The target was a type II toxin-antitoxin system RelE/ParE family toxin from Parabacteroides, possibly a single domain of it.

Target sequence: MNLIWHPLALDDLAQIIGYCRHNFGMQTAKRVRTKYRSDINLLKTQPYLGFVEPLLKDVGSLEYHSLIIDCTKVIYTIHPEYVYIHILWNCRRQPERLCSEIENRTFVSL

Starting minibinder: MSEDEEYVAIRIKEDEVLLIPIDDDNFDAFVELLRNIKSPSDFDKIKKKVPKKYYDAIEKFKEVFEENPEFVKRYIKKL

The predicted pose of the binder on its target:
């Protein structure tokens, strides 16, 4: 399946990598980038690797899934020919804010 | 294995998206573009930082941006 990113989800990943580069240096940031890219790429062939996200069960008409990488939830949806990545969410943030953040990210069906 | 690809979906109209291919070779440059986009010349700067195989996709995005810059900016602006 193709992976389709919301542009803000790409920015979420860049922020995670940037945080690591700033606080822990370039080598750590490269390892984190490789790990996130590799784990997210598994969704191309294993879209059900994550779990159905209970915090988003009643949000809209989509069934949101969550793949956990370190302290990050990769929030995605499974479609007939693609996986759509909506948000990379820090697990340390208040979980109730995830619903409003998802609702603020416009999804357009392919 | 699969020949599946990665794309970012840029909303260009209410119900229409442009799919831009991404990989490790253009990821950083493309995020820089999304964060800093102000004018068509920003697309020319980014082309210098990516392999030539991405030039056509970047030119298409530039054309879409030129047609309705405020719509494109609103969709990608939280940044």
């Amino acid at each position: 399946m193709n992976l389709i990113w919301h542009p803000l989800a790409l920015d979420d990943l860049a922020q995670i990598i940037g945080y690591c580069r700033h606080n822990f240096g370039m080598q750590t940031a490269k390892r984190v980038r490789t790990k996130y890219r590799s784990d997210i790429n598994l969704l191309k062939t294993q879209p059900y690797l994550g779990f159905v996200e209970p915090l988003l069960k009643d949000v809209g008409s989509l069934e949101y899934h969550s793949l956990i990488i370190d302290c990050t939830k990769v929030i995605y949806t499974i479609h007939p020919e693609y996986v759509y990545i909506h948000i990379l969410w820090n697990c340390r943030r208040q979980p109730e804010r995830l619903c409003s953040e998802i609702e603020n990210r416009t999804f357009v069906s392919l | 294995m699969s020949e599946d690809e990665e794309y970012v979906a840029i909303r260009i109209k209410e119900d229409e998206v442009l799919l831009i291919p991404i990989d490790d070779d253009n990821f950083d440059a493309f995020v820089e573009l999304l964060r800093n986009i102000k004018s068509p010349s920003d697309f020319d700067k980014i082309k210098k930082k990516v392999p030539k195989k991405y030039y056509d996709a970047i030119e298409k995005f530039k054309e879409v941006f030129e047609e309705n810059p405020e719509f494109v900016k609103r969709y990608i602006k939280k940044l």

All structures and effects on binding reported here were computed, not measured in an experiment.

## Mutant 1

With aspartate 4 to serine, aspartate 15 to glutamate and glutamate 16 to leucine, the binder was predicted to grip the target far worse. Ser4 kept a hydrogen bond to the backbone of target Met1 but lost packing against it and the backbone bond to target Lys44. The binder shifted, and positions 15 and 16 lost their faint contact with target Val108. The starting design remained the current lead.

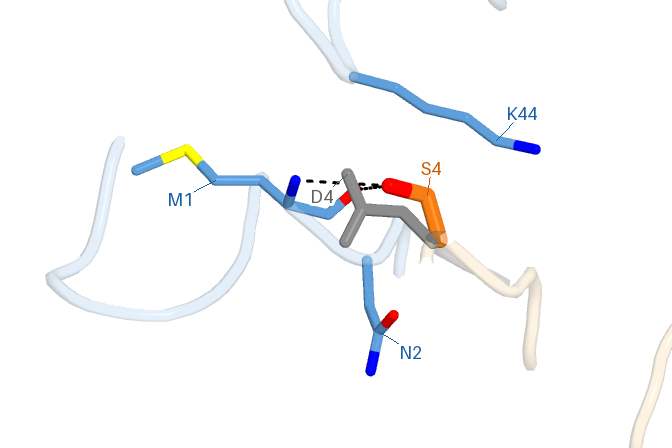
Aspartate 4 to serine beside target Met1, Asn2 and Lys44, with the old side chain gray, the new one orange and target residues blue. These views use one predicted model apiece and draw its polar contacts as dashes; the text follows the consensus of the predictions, so the two can differ.

## Mutant 2

With glutamate 16 to leucine and lysine 78 to glutamine in place, predicted binding fell. Gln78 settled against target Pro7, but Leu16 made no lasting contact, and the binder's Phe27 came away from target Leu13 and Arg33. Those indirect losses may have outweighed the gains.

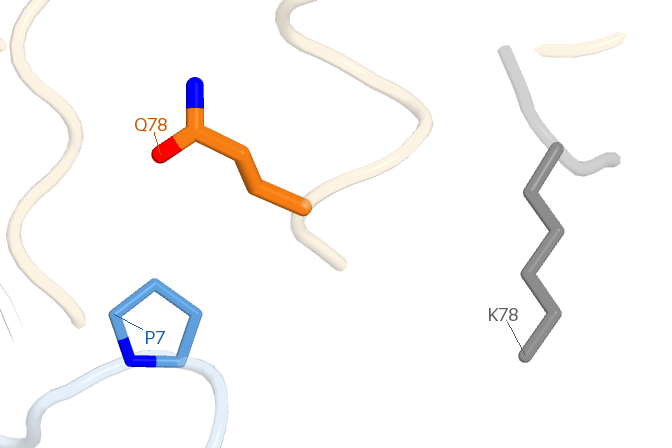
Lysine 78 to glutamine near target Pro7, with the old binder overlaid on the new pose.

## Mutant 3

Changing glutamate 5 to glutamine and tyrosine 7 to leucine gave a severely impaired binder in the prediction. Both positions kept their backbone hydrogen bonds to the target strand spanning Asn2 to Trp5. Leucine, however, lost the tyrosine's packing on target Asn2 and Ile4, suggesting that strand pairing needed support from side chains.

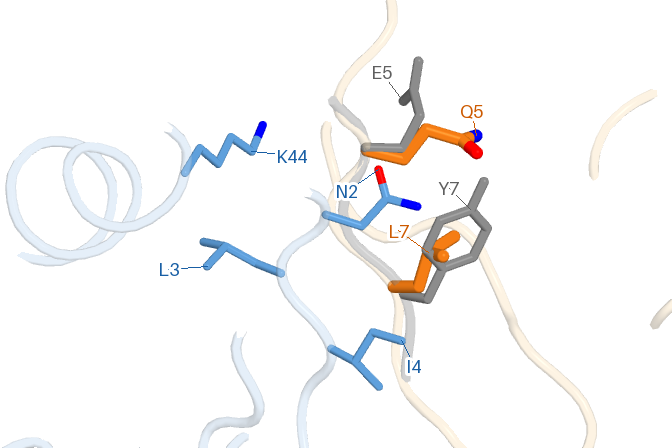
Tyrosine 7 to leucine and glutamate 5 to glutamine with target Asn2, Leu3, Ile4 and Lys44.

## Mutant 4

When serine 2 to asparagine and tyrosine 75 to histidine were modeled, the complex was destabilized. The binder shifted, and its new Asn2 made a backbone hydrogen bond to the target's Asn2. His75, in the fourth helix, lost the tyrosine's contacts with target His6 and Pro7, while binder Asp4 stopped packing on target Met1 and Lys44.

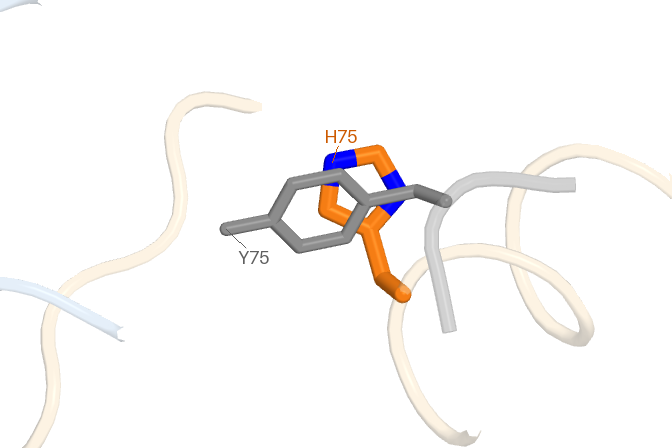
Tyrosine 75 to histidine, with the old binder overlaid on the new pose and no target residue close enough to draw.

## Mutant 5

With aspartate 4 to glycine, tyrosine 75 to histidine and leucine 79 to glutamine, the binder was predicted to grip better. Gly4 kept only the backbone bond to target Lys44, and Gln79 gave up a marginal contact with target Leu8. This time His75 stayed against target His6 and Pro7, so histidine itself could fit there. The contacts did not explain the gain. All three mutations were carried forward as the current lead.

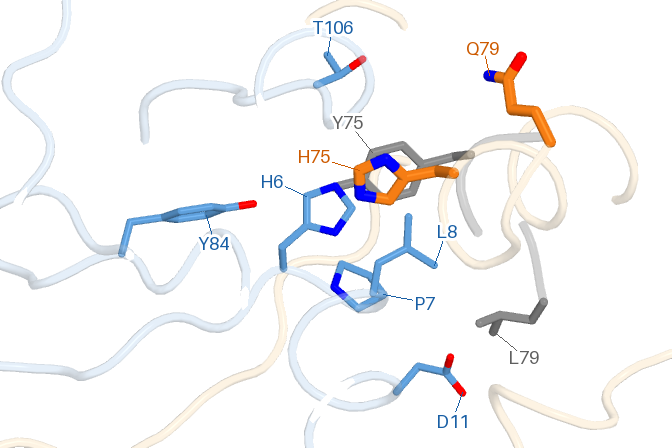
Tyrosine 75 to histidine and leucine 79 to glutamine with target His6, Pro7, Leu8, Asp11, Tyr84 and Thr106.

## Mutant 6

With valine 8 to tryptophan and leucine 34 to proline in place, predicted binding fell sharply. No reliable arrangement of the complex emerged. Val8, on the binder's first strand, had rested on target Pro7 and Leu10. Tryptophan may have crowded that spot, and proline may have disrupted the binder's first helix.

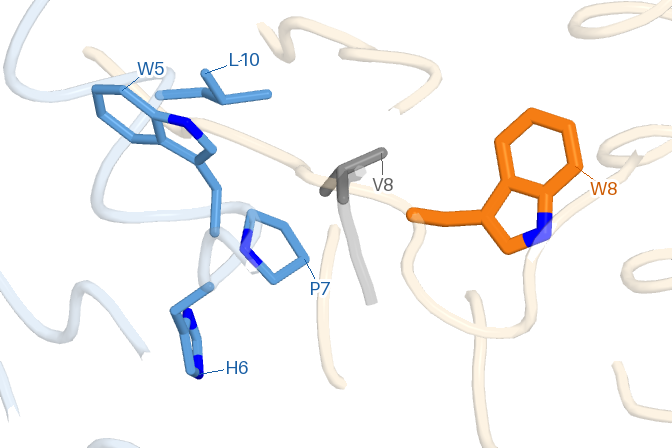
Valine 8 to tryptophan, overlaid on the earlier design's pose, with target Trp5, His6, Pro7 and Leu10.

## Mutant 7

The mutant combining glutamate 5 to aspartate, glutamate 16 to glutamine and isoleucine 22 to arginine was computed to be heavily impaired. It could not be placed on the target with confidence. Ile22, in a binder loop, had lain against target Trp5 and Leu10. Putting a charge on this hydrophobic patch was a plausible cause, though it was not tested alone.

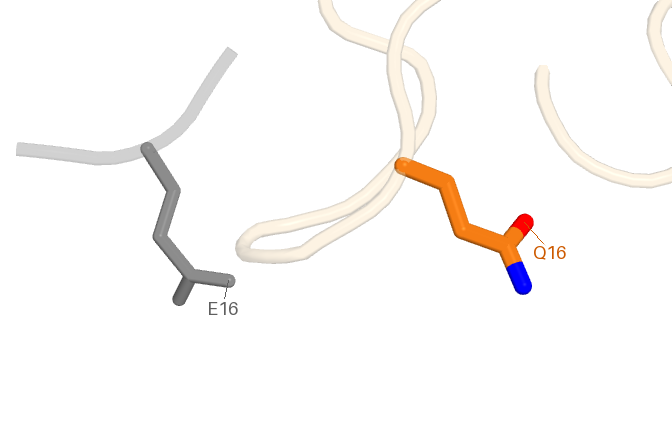
Glutamate 16 to glutamine, overlaid on the earlier design's pose, with no target residue close enough to draw.

## Mutant 8

When arginine 11 to alanine, isoleucine 12 to valine and lysine 77 to glutamine were modeled, the complex was essentially unaffected. Ala11 lost most of the arginine's packing on target Thr106 and Val108, while positions 12 and 77 remained peripheral. New contacts from binder Val17 to target Leu110 and binder His75 to target Thr106 may have compensated. The current lead was kept.

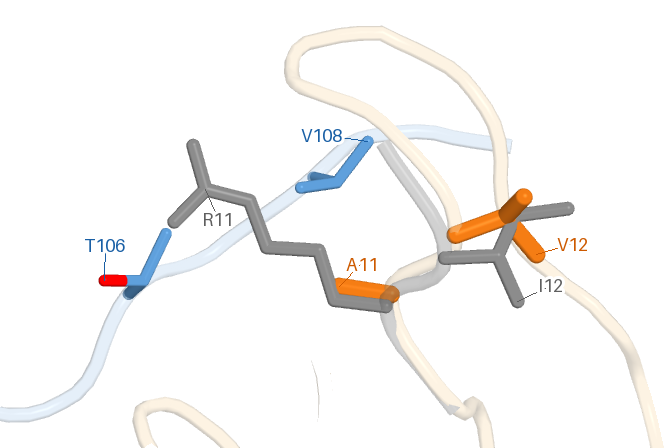
Arginine 11 to alanine and isoleucine 12 to valine with target Thr106 and Val108.

## Mutant 9

With arginine 11 to threonine, arginine 35 to valine and lysine 78 to threonine, the predicted grip was worse. Val35, in the first helix, still touched target Asp11 but could not form a salt bridge. Thr11 only grazed target Thr106 and Val108, and Thr78 loosened its contact with target Leu8. Since shortening position 11 had been tolerated, the missing salt bridge was a likelier cause.

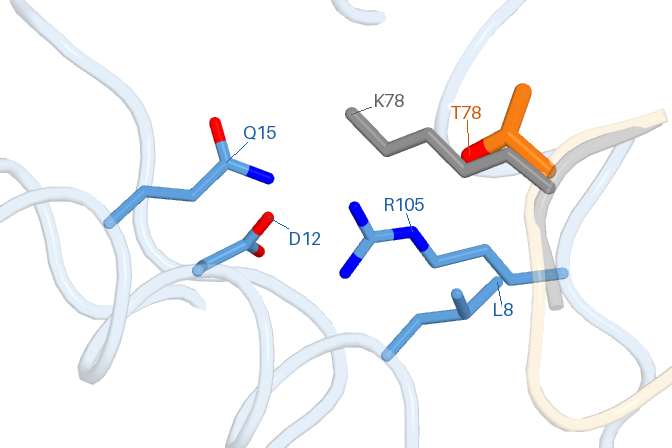
Lysine 78 to threonine with target Leu8, Asp12, Gln15 and Arg105.

## Mutant 10

With isoleucine 22 to valine and lysine 78 to arginine in place, predicted binding rose. Lys78 had packed on target Leu8, whereas Arg78 formed salt bridges with target Asp11 and Asp12, despite remaining near the positive target Arg105. Arginine's broad charged tip is well suited to neighboring carboxylates. Val22 kept target Leu10 but lost Trp5, and binder Phe27 gained target Ala14 and Ile17. Either mutation could have contributed, and both entered the current lead.

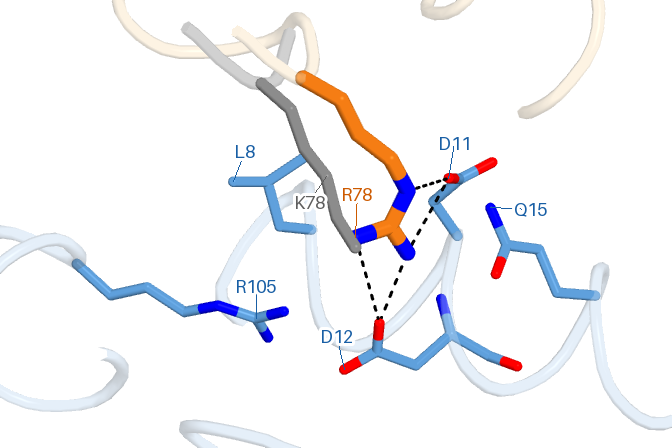
Lysine 78 to arginine with target Leu8, Asp11, Asp12, Gln15 and Arg105.

## Mutant 11

Changing glycine 4 to serine, alanine 9 to glycine and aspartate 15 to alanine yielded a predicted equivalent of the current lead, which was retained. Gly9 preserved the backbone pairing with target Trp5, which requires no side chain, and Ala15 still just brushed target Val108. Ser4 lost the bond to target Lys44, but binder Glu5 picked up a salt bridge to that lysine.

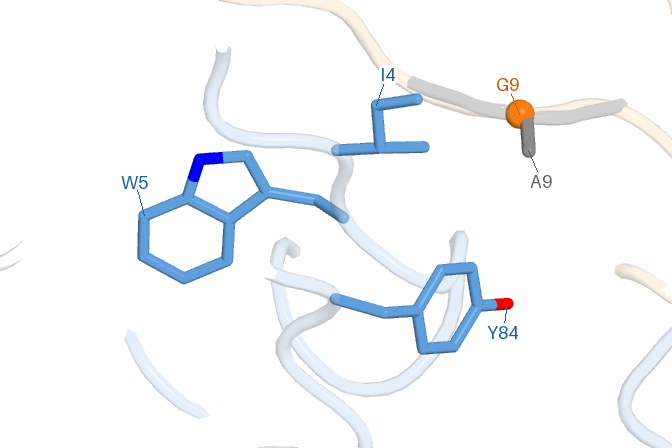
Alanine 9 to glycine with target Ile4, Trp5 and Tyr84.

## Mutant 12

When phenylalanine 27 to tryptophan, valine 31 to leucine and arginine 78 to histidine were modeled, the complex was destabilized. Trp27 reached target Trp5 and Arg37 but left Ala14 and Ile17, while Leu31 kept the valine's contacts with target Leu10 and Ala14. His78, shorter and mostly uncharged, rested on target Leu8 without either salt bridge, probably accounting for part of the loss.

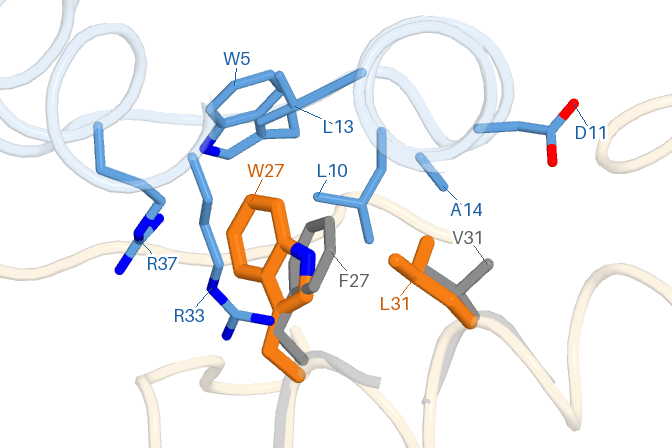
Phenylalanine 27 to tryptophan and valine 31 to leucine with target Trp5, Leu10, Asp11, Leu13, Ala14, Arg33 and Arg37.

## Mutant 13

With tyrosine 7 to phenylalanine and aspartate 28 to glutamate, the binder was expected to grip far worse. Phe7 kept its strand pairing and its contact with target Ile4 but lost target Asn2. Glu28 lost the salt bridge to target Arg33, although binder Asp24 gained one. Both mutations were conservative, suggesting that the tyrosine's hydroxyl, the aspartate's length, or both mattered.

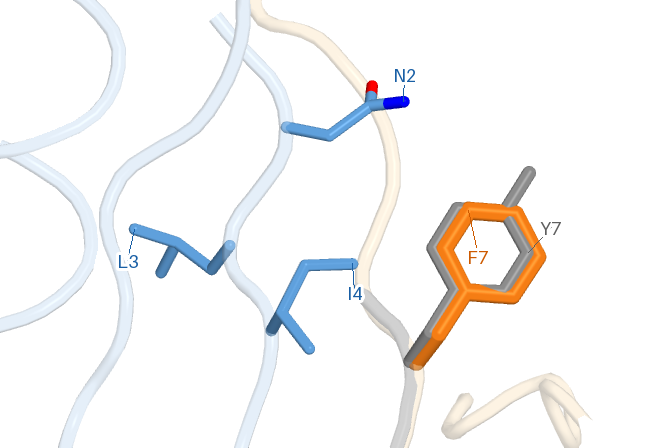
Tyrosine 7 to phenylalanine with target Asn2, Leu3 and Ile4.

## Mutant 14

With glutamate 6 to arginine and tyrosine 7 to valine in place, computed binding fell steeply. The model found no dependable binding position. Glu6 had packed on target Leu3, hydrogen-bonded to Trp5 and formed a salt bridge with Arg37. Arginine would probably repel that partner, while valine removed the neighboring aromatic ring.

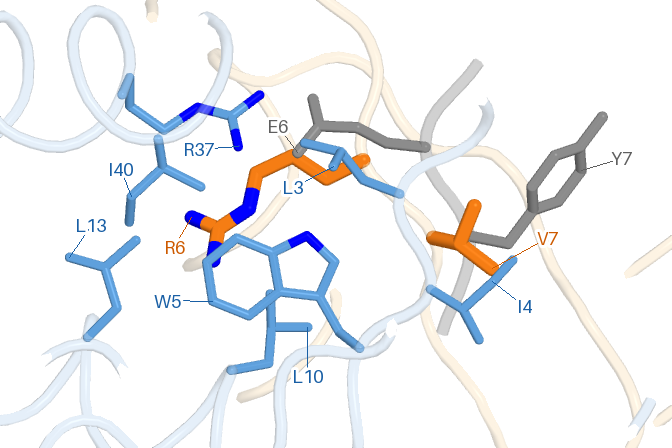
Tyrosine 7 to valine and glutamate 6 to arginine, overlaid on the earlier design's pose, with target Leu3, Ile4, Trp5, Leu10, Leu13, Arg37 and Ile40.

## Mutant 15

For arginine 35 to tyrosine with arginine 78 to glutamate, the predicted verdict was a greatly impaired binder. Tyr35 only skimmed target Asp11 and Gln15, and Glu78 scarcely reached target Leu8. The salt bridges to target Asp11 and Asp12 all disappeared, consistent with this acidic patch favoring positive partners.

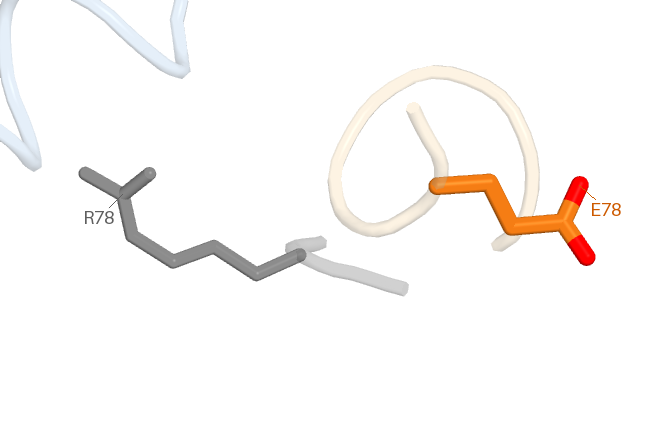
Arginine 78 to glutamate, with the old binder overlaid on the new pose and no target residue close enough to draw.

## Mutant 16

When alanine 9 to leucine, aspartate 24 to tryptophan and arginine 78 to methionine were modeled, the complex was strongly destabilized. Leu9 added packing on target Ile4, Tyr84, Val108 and Leu110, and Trp24 lay against target Trp5, Leu13 and Arg37. However, position 24 lost its salt bridge to target Arg37, and Met78 had no stable contact. The added hydrophobic bulk apparently did not make up for the lost charge pairs.

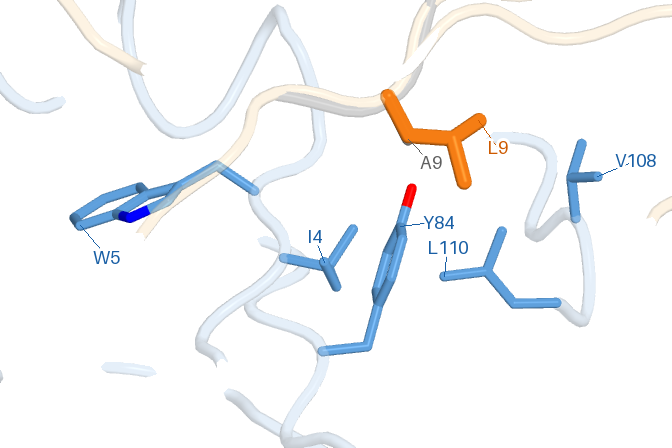
Alanine 9 to leucine with target Ile4, Trp5, Tyr84, Val108 and Leu110.

## Mutant 17

With glycine 4 to lysine and alanine 9 to asparagine, the predicted grip was much worse. Lys4 lost the bond to target Lys44, perhaps through charge repulsion, and Asn9 hydrogen-bonded to the backbone of target Leu3. The binder shifted, with its Arg11 now pairing with target Trp5 and its Glu5 losing its backbone bonds, which suggested that the strand had slipped.

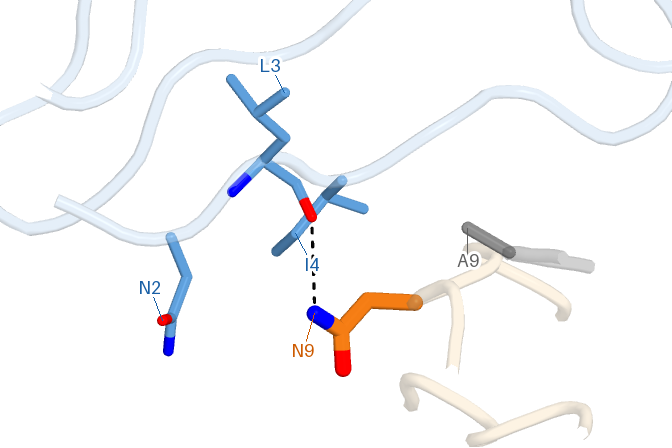
Alanine 9 to asparagine with target Asn2, Leu3 and Ile4, the old binder overlaid on the new pose.

## Mutant 18

With glutamate 6 to lysine, valine 8 to tryptophan and valine 17 to leucine in place, predicted binding dropped heavily. The binder docked differently. Lys6 left target Leu3, Trp5 and Arg37 for Pro7 and Leu10, Trp8 reached target Val108 and Leu110, and Leu17 moved to target Leu62, His79 and Tyr84. Charge reversal at position 6 and bulk at position 8 were both plausible causes.

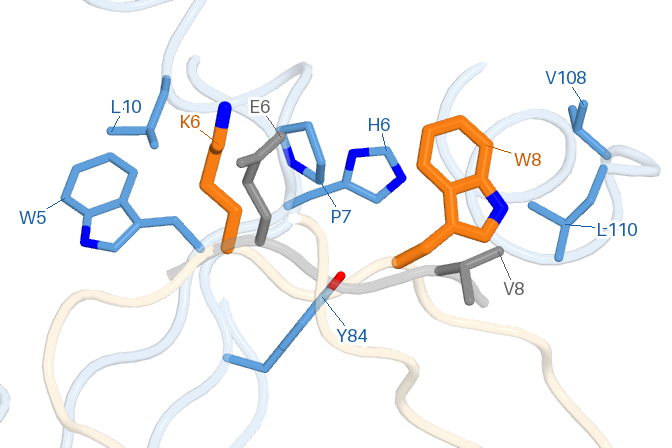
Valine 8 to tryptophan and glutamate 6 to lysine with target Trp5, His6, Pro7, Leu10, Tyr84, Val108 and Leu110, the old binder overlaid on the new pose.

## Mutant 19

Changing glycine 4 to aspartate, lysine 38 to glutamate and valine 72 to isoleucine gave an equivalent binder in the prediction. Asp4 regained its original contacts with target Met1 and Lys44, while positions 38 and 72 stayed off the interface. The restored contacts brought no evident benefit, and the current lead was kept.

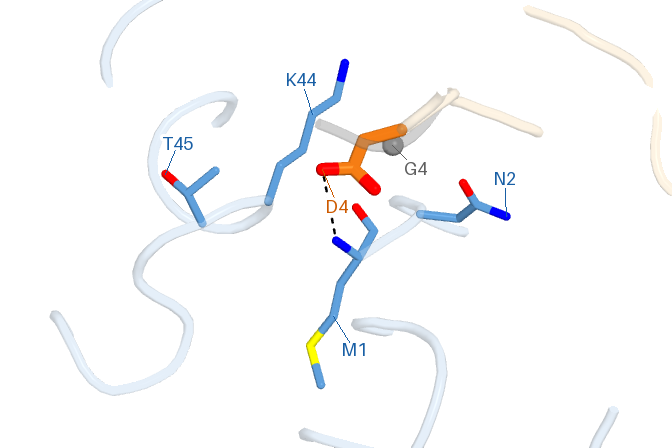
Glycine 4 to aspartate with target Met1, Asn2, Lys44 and Thr45.

## What the predictions favored

The best design was mutant 10, carrying Gly4, Val22, His75, Arg78 and Gln79. It had a confidently modeled interface and was predicted to bind better than the starting design.

Final sequence: MSEGEEYVAIRIKEDEVLLIPVDDDNFDAFVELLRNIKSPSDFDKIKKKVPKKYYDAIEKFKEVFEENPEFVKRHIKRQ

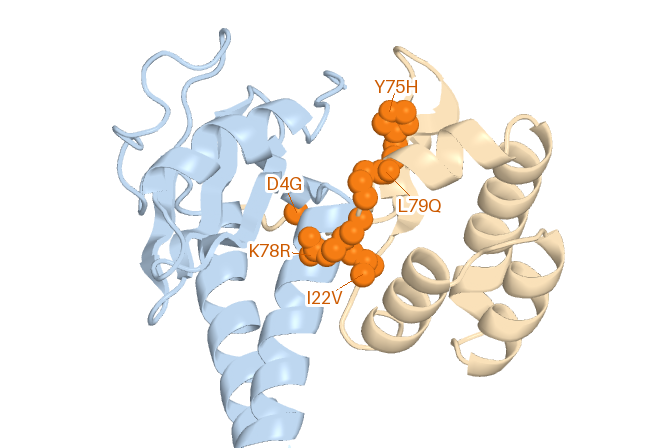
The whole final complex, with the target pale blue, the binder pale orange and side chains that differ from the start as orange spheres.

Because mutations always came in groups, preferences at single positions remained inferences. The predictions favored backbone pairing of binder residues 5, 7 and 9 with target Asn2 to Trp5, supported by tyrosine at 7 and small side chains at 8 and 9. Hydrophobic binder residues covered the adjoining surface: Val22, Phe27 and Val31 around target Leu10 and Ala14, Ile76 on target Pro7, and Val17 and Leu19 on target Val108, Ile4 and Leu110.

The modeled interface also favored matched charges, with binder Glu6 and Asp24 facing target Arg37, Asp28 facing Arg33, and binder Arg35 and Arg78 at the target's Asp11 and Asp12 patch. Binder positions 4, 11 and 15 tolerated some variation. The changes to avoid, judging by the predictions, were removing or reversing those paired charges, replacing Tyr7, adding bulk at 8 or 9, placing positive charge at 4 or 22, and putting proline in the first helix.